# A nanobody against a Brix domain-containing protein

The site on this Brix domain-containing protein posed a mixed chemical problem. Aromatic and aliphatic side chains lay beside a cluster of carboxylates, a polar loop and a strand, so a binder had to cover greasy surface while compensating polar groups for the water they lost. All structures and binding outcomes here were computed, not measured.

Target sequence: MNVKHLSISNYQDIQKISSSVKIIHLRKFASIKLIKKILKKNSGIEKISLSKYVYTRSNSHVFDFIEDNDIEVSIRNKGPGRPNLLETIRI

Starting nanobody: EVQLLESGGGEVQPGGSLRLSCAASGFTLSDYTMSWYRQAPGKQREWVSTIFRKGQTLYAESVKGRFTISRDNAKNTLYLQMSSLRAEDTAVYYCARVAQSGDYDDHGPQVDVWGQGTLVTVKP

A model of the two together, with the target as the first chain:
Amino acid sequence: MNVKHLSISNYQDIQKISSSVKIIHLRKFASIKLIKKILKKNSGIEKISLSKYVYTRSNSHVFDFIEDNDIEVSIRNKGPGRPNLLETIRI
Amino acid sequence: EVQLLESGGGEVQPGGSLRLSCAASGFTLSDYTMSWYRQAPGKQREWVSTIFRKGQTLYAESVKGRFTISRDNAKNTLYLQMSSLRAEDTAVYYCARVAQSGDYDDHGPQVDVWGQGTLVTVKP
Repeated sequence: MNVKHLSISNYQDIQKISSSVKIIHLRKFASIKLIKKILKKNSGIEKISLSKYVYTRSNSHVFDFIEDNDIEVSIRNKGPGRPNLLETIRI
Repeated sequence: EVQLLESGGGEVQPGGSLRLSCAASGFTLSDYTMSWYRQAPGKQREWVSTIFRKGQTLYAESVKGRFTISRDNAKNTLYLQMSSLRAEDTAVYYCARVAQSGDYDDHGPQVDVWGQGTLVTVKP
């Protein structure tokens, strides 16, 4: 299963991160603790996306941390739905 | 003394262009994440664009593709090139330095230096 984009709403969603994921959308919040756990699960994450509202509510240290890890940040109003890796996966 | 001074605002027709400048003094601009904000009459100040220390840029969806944030490190100056301007872009535009310190539990980007603002008016 090759899901490249995944939305994360909470810490429990981290268990849904596979090695194929490249882009994480932060649906609810962004924190250094959350980003560290994401990267521990998959160090190959290339981009983090989030809404304008999550961005403007986030501590600026979070984005310093993301930048220090060479991860791109982008603004999107919506990411993919909650992790639903099995909904459309067929041969 | 740390200061940010915006300039380049004015009146413009719809579809027009302006370049805003923000001269920084008292610090090295490229050592900080820098942002532009704007405030339309009767509205809360809203985030427009950010340039990170390593040069990555970020835009609010409402301005993406029309505005370009940039900096000139030799002149210690931040820019916002605005094109395809619309009436809804009318606002006072503020240059902002994003703090590098603060409590990890604080919410929102922590602006520690604001400019005084420059007015952009897009005629109806």

Numbering is sequential along each chain, and residues are the nanobody's unless assigned to the target. Each mutant was compared with the baseline, the best design up to that point.

## CDR2 and CDR3 across the helical face

When K54N/S101F was introduced, predicted binding was greatly weakened. Lys54 had lain against target Glu67 and paired with target Asp70, whereas Ser101 only grazed the site. The mutant had no reliable pose; the lost charge was a plausible cause, though the two changes could not be separated.

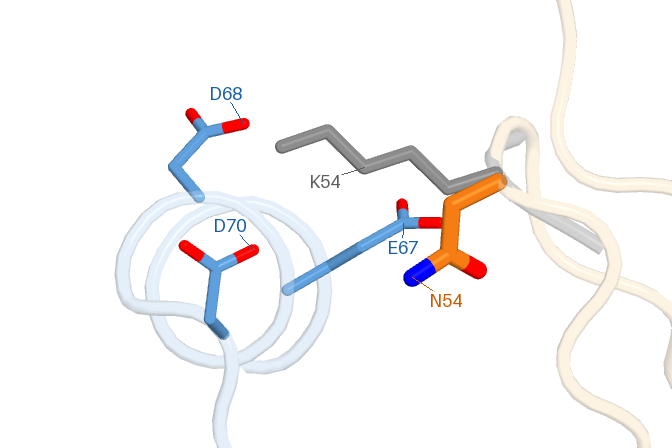
K54N laid onto the baseline pose, with the old side chain gray, the new one orange, and target Glu67, Asp68 and Asp70 blue. Dashes in these pictures mark polar contacts in a single prediction; the text follows the consensus of the predictions, so the two can differ.

T50Y/G108Q seemed to leave modelled affinity far lower. Thr50 had hydrogen-bonded to target Tyr55, and Gly108 had skimmed target residues 57 to 59. Both replacements added bulk, so crowding may explain why no convincing complex formed.

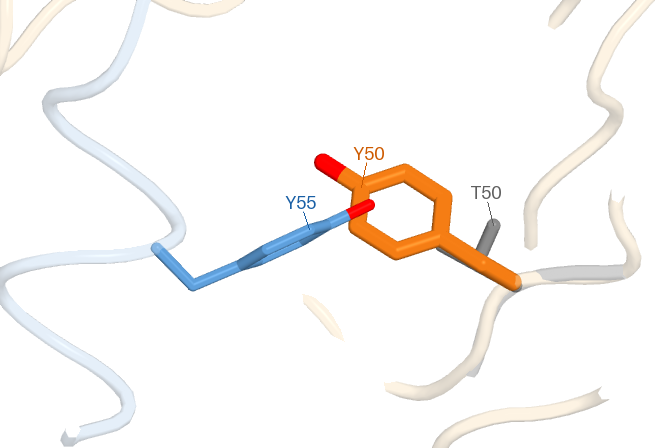
T50Y superposed on the baseline pose, with target Tyr55.

For F52H/Q100N, the computed result was a large loss of binding. Phe52 had rested against target Phe63, while Gln100 was peripheral. Histidine is smaller and more polar and perhaps made a poorer partner for that ring, but its placement was uncertain.

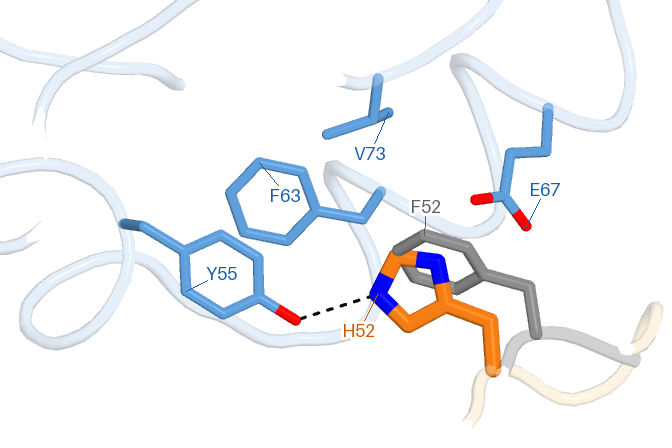
F52H with target Tyr55, Phe63, Glu67 and Val73.

With Q56L/D106L, predicted binding fell steeply. Gln56 had touched target Glu72 and hydrogen-bonded to the backbone of target Val73, a bond that a leucine side chain cannot make. Asp106 had bonded to target Asn59 through its own backbone. Neither leucine could be placed reliably.

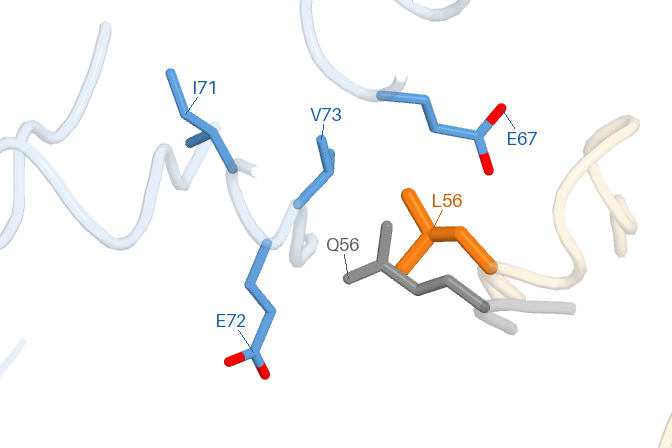
Q56L with target Glu67, Ile71, Glu72 and Val73.

H107D/Q110T appeared to leave expected affinity much lower. His107 had only brushed target Arg57, and Gln110 target Asn59 and Ser60, yet the mutant found no settled orientation. Such light contacts did not explain the loss.

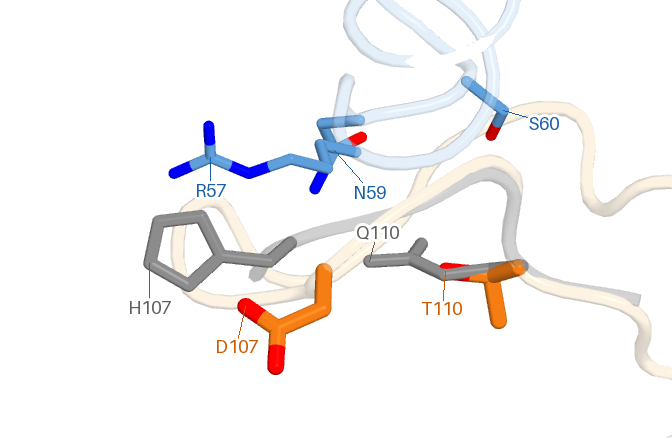
H107D/Q110T with target Arg57, Asn59 and Ser60.

The prediction for T50R/F52L was a heavy loss against the baseline. It removed both the hydroxyl bonded to target Tyr55 and the ring beside target Phe63. A long, charged arginine may have fitted badly, although no trustworthy geometry emerged to show it.

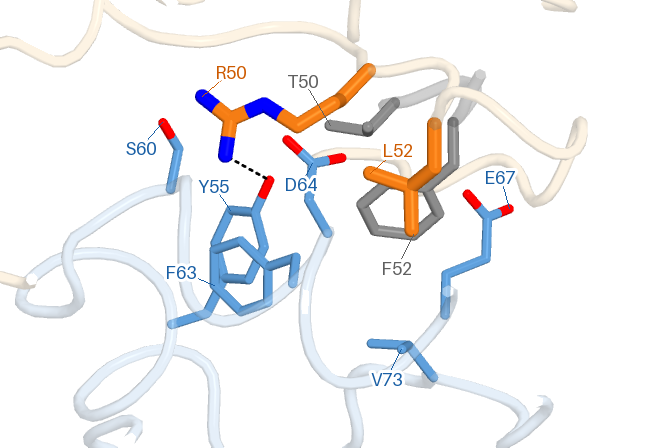
T50R/F52L with target Tyr55, Phe63 and their neighbours.

When F52H/G102L went in, modelled binding was severely weakened. Gly102 had scarcely reached target His61, and the new contacts were unresolved. His52 had now fared badly with two different companions, which suggested, without proving, that the phenyl ring mattered.

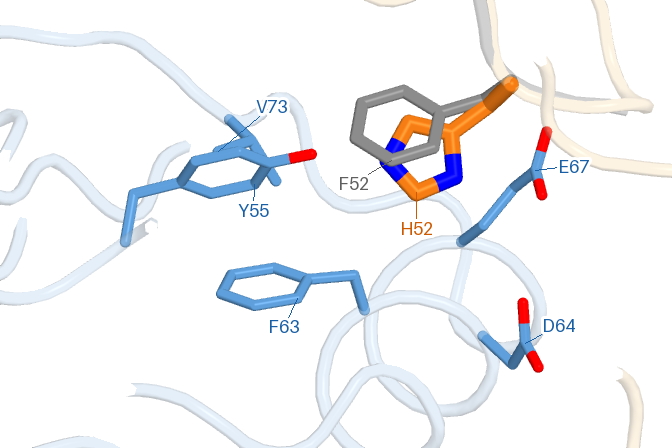
F52H overlaid on the baseline pose, with target Tyr55, Phe63 and Val73.

T50Y/S101I seemed to leave computed affinity far lower. Ser101 had made only glancing contact with target His61, so suspicion fell again on exchanging the compact Thr50 for a large ring beside target Tyr55. The complex was again ill defined.

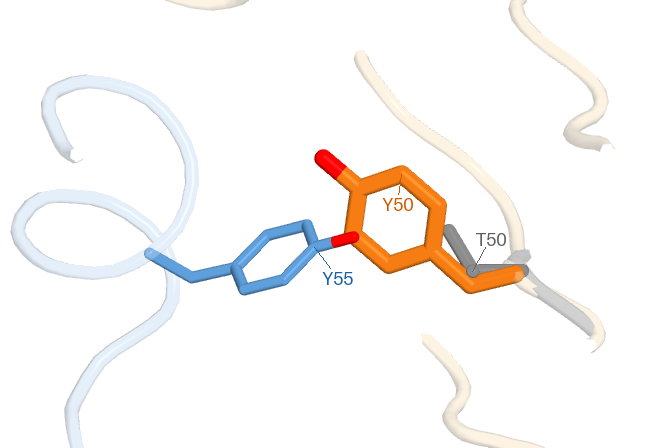
T50Y laid onto the baseline pose, beside target Tyr55.

## The strand, the acidic patch and the rim

For L58F/G108E, the predicted result was a large loss of binding. Leu58 had nestled against target Tyr55 and the target strand from Val73 to Ile75. With no dependable pose, I could not distinguish an oversized ring there from the cost of replacing the flexible, barely engaged Gly108.

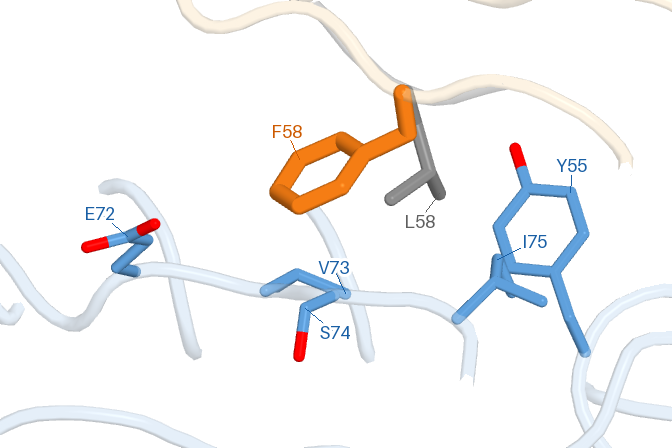
L58F superposed on the baseline pose, with target Tyr55 and Glu72 to Ile75.

Introducing R53Y/Y104S sharply weakened predicted binding. Arg53 had formed salt bridges with target Asp64, Glu67 and Asp68, and Tyr104 had leaned on target Ile32 and His61. A neutral tyrosine could not replace those ion pairs, which may be why the mutant did not settle on the site.

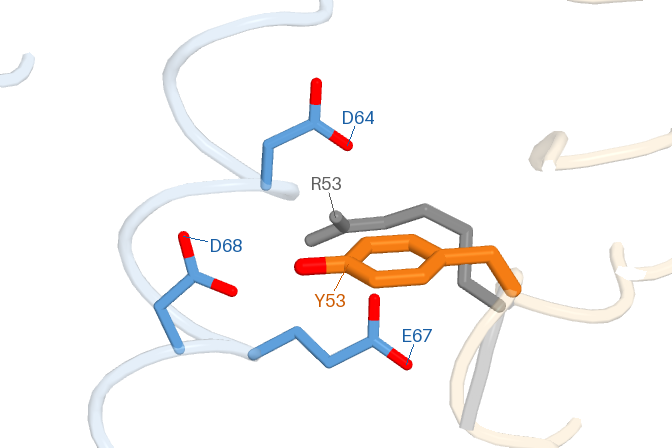
R53Y overlaid on the baseline pose, with target Asp64, Glu67 and Asp68.

D103R/Y104D appeared to leave modelled affinity higher, and this mutant became the baseline. Asp103 had bonded through its backbone to target Asn59, whereas Arg103 held no lasting contact. Asp104 stayed against target Ile32 but gave up the tyrosine's packing with target His61. Elsewhere, Arg53 gained a hydrogen bond to the backbone of target Asp64. The local contacts hardly explained the gain, so the benefit may have been indirect.

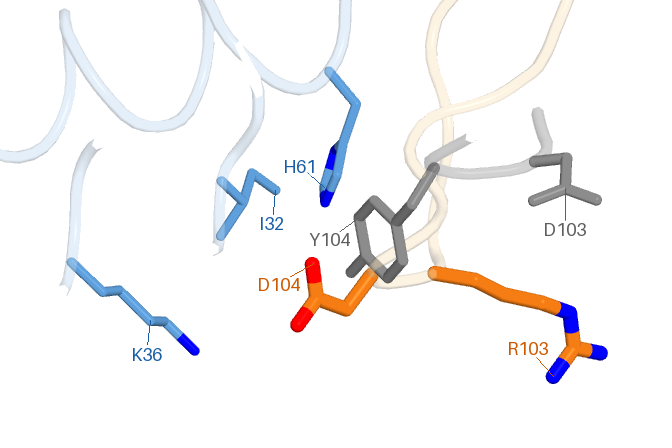
D103R/Y104D with target Ile32, Lys36 and His61, the old binder laid onto the new pose.

For R53N/D104Y, the computed outcome was a large loss relative to this new baseline. Tyrosine returned in place of the aspartate beside target Ile32, and a short, neutral amide replaced the arginine at the acidic patch. No credible pose resulted. Both replacements of Arg53 had removed its charge, though each came with a change at 104.

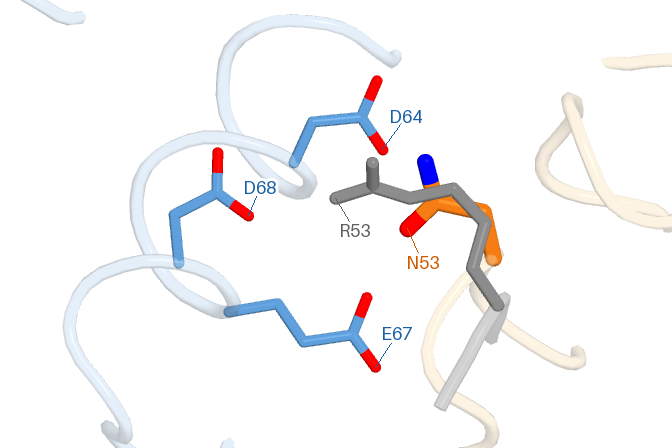
R53N with target Asp64, Glu67 and Asp68.

When F52Y/D106G was introduced, expected binding dropped greatly. Asp106 by then barely met target Asn59, while Phe52 still lay against target Phe63. An added hydroxyl may have been costly to bury, or glycine may have loosened CDR3; the model was too uncertain to say.

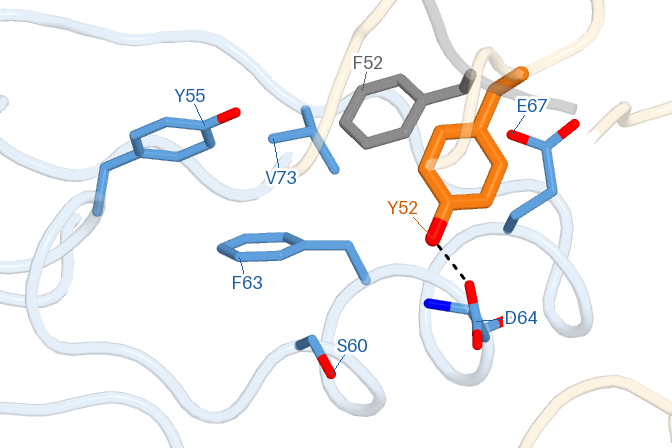
F52Y with target Tyr55, Ser60, Phe63 and their neighbours.

L58S/R103D seemed to leave predicted affinity higher, and both changes were carried forward. Leu58 had touched target Tyr55, Val73 and Ile75; Ser58 kept only the last of these and hydrogen-bonded to its backbone. The restored Asp103 bonded through its own backbone to target His61.

The nanobody also shifted. Thr33 met target Phe63, while Ser35 hydrogen-bonded to target Tyr55 and Thr50 packed against that ring. In exchange, Glu46 lost its salt bridge to target Lys52, Trp47 left target Thr56, and Arg53 lost its bond to the backbone of target Asp64. The smaller serine plausibly allowed this reseating, but it was not tested alone.

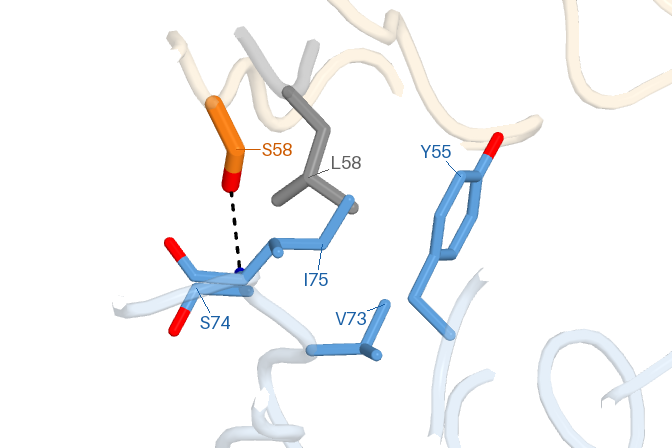
L58S with target Tyr55, Val73, Ser74 and Ile75.

The modelled result for K54Y/S58R was a large loss of binding. Lys54 had hydrogen-bonded with target Glu67 and paired with target Asp70, and Ser58 had fitted against target Ile75. The mutant could not be positioned with confidence, perhaps because it lost a charge at one spot and crowded the other.

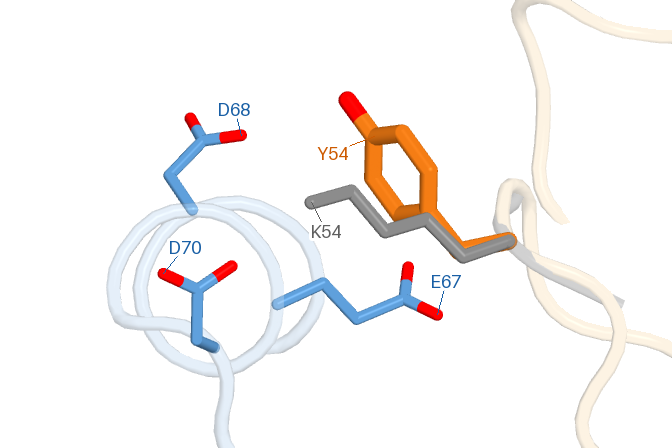
K54Y laid onto the baseline pose, with target Glu67, Asp68 and Asp70.

## CDR3 along the rim and the polar loop

With K54V/D104Y, predicted binding was much weaker. In the baseline, Asp104 had packed against target Ser31 and Ile32 and hydrogen-bonded to target His61 and the backbone of target Ile32 and Lys33. A carboxylate suits backbone amides near the start of a helix, and tyrosine probably could not stand in. Valine also removed the charge that paired with target Asp70, so either change could account for the poorly defined complex.

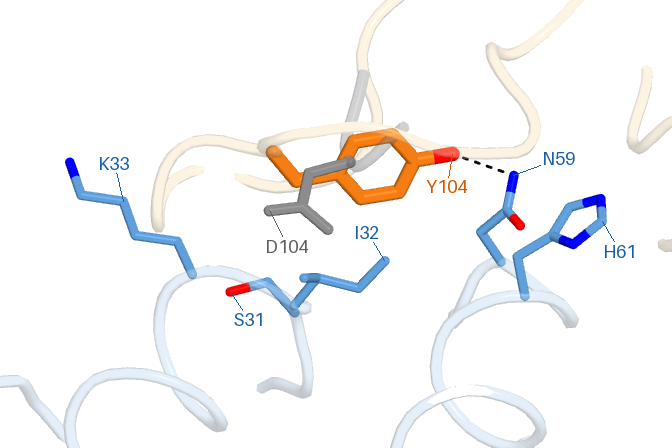
D104Y with target Ser31, Ile32, Lys33, Asn59 and His61.

A99N/H107P appeared to leave computed affinity higher, and the pair was kept. Asn99 retained the backbone-to-backbone bond that Ala99 had made with target Ser60 and added packing against target Asn59. His107 had lacked a steady partner, whereas the Pro107 backbone hydrogen-bonded to target Asn59. Thr33 gained a bond to target Ser60, and Gln100 settled against that serine and bonded to target Asp64, although Asp103 lost its bond to target His61. Proline may have stiffened CDR3 in a useful shape, but the credit belonged to the pair.

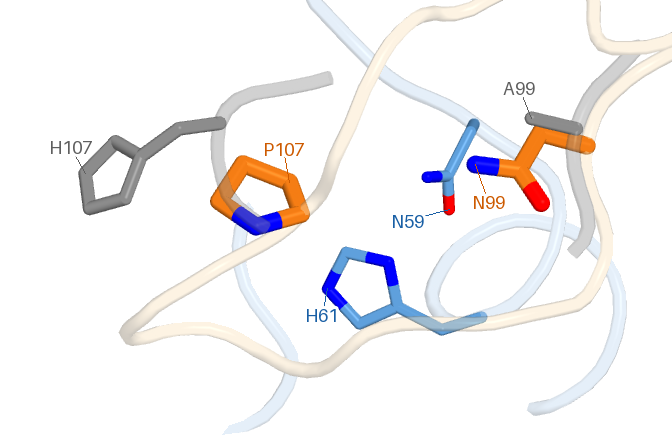
A99N/H107P with target Asn59 and His61.

## The interface as a whole

The best design was this A99N/H107P mutant, which differed from the start by L58S/A99N/Y104D/H107P. Its predicted binding was far better than the start's, and its interface was modelled with confidence.

Final sequence: EVQLLESGGGEVQPGGSLRLSCAASGFTLSDYTMSWYRQAPGKQREWVSTIFRKGQTSYAESVKGRFTISRDNAKNTLYLQMSSLRAEDTAVYYCARVNQSGDDDDPGPQVDVWGQGTLVTVKP

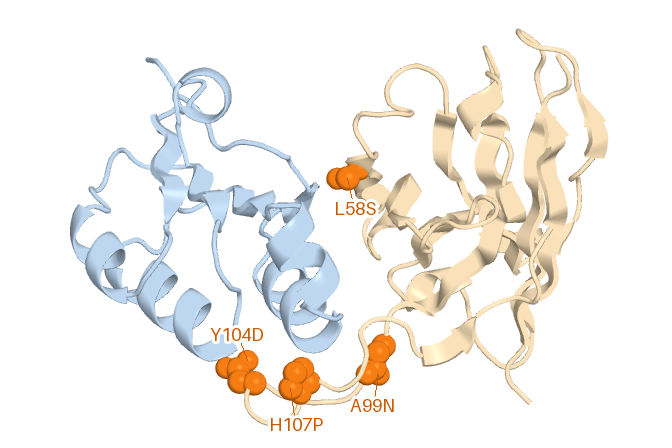
The final complex, with the target pale blue, the binder pale orange and side chains that differ from the start as orange spheres.

The predictions favored a centre in which Trp47 and Phe52 covered target Tyr55 and Ile75, with Phe52 also reaching target Phe63. Around them sat small hydroxyl side chains, Thr33, Ser35, Thr50 and Ser58, that hydrogen-bonded without adding bulk. The target's acidic patch was best met by positive charges at 53 and 54, and Gln56 lay against target Glu72. In CDR3, the favored combination was a carboxylate at 104 for the backbone of target Ile32 and Lys33, with Asn99, Gln100 and Pro107 along target Asn59 and Ser60.

Because the changes came in pairs, advice on any single position remains an inference. On that footing, the predictions favored avoiding bulky residues at 50 and 58, replacements for Phe52 even as close as tyrosine, neutral residues at 53 and 54, and a return to tyrosine at 104.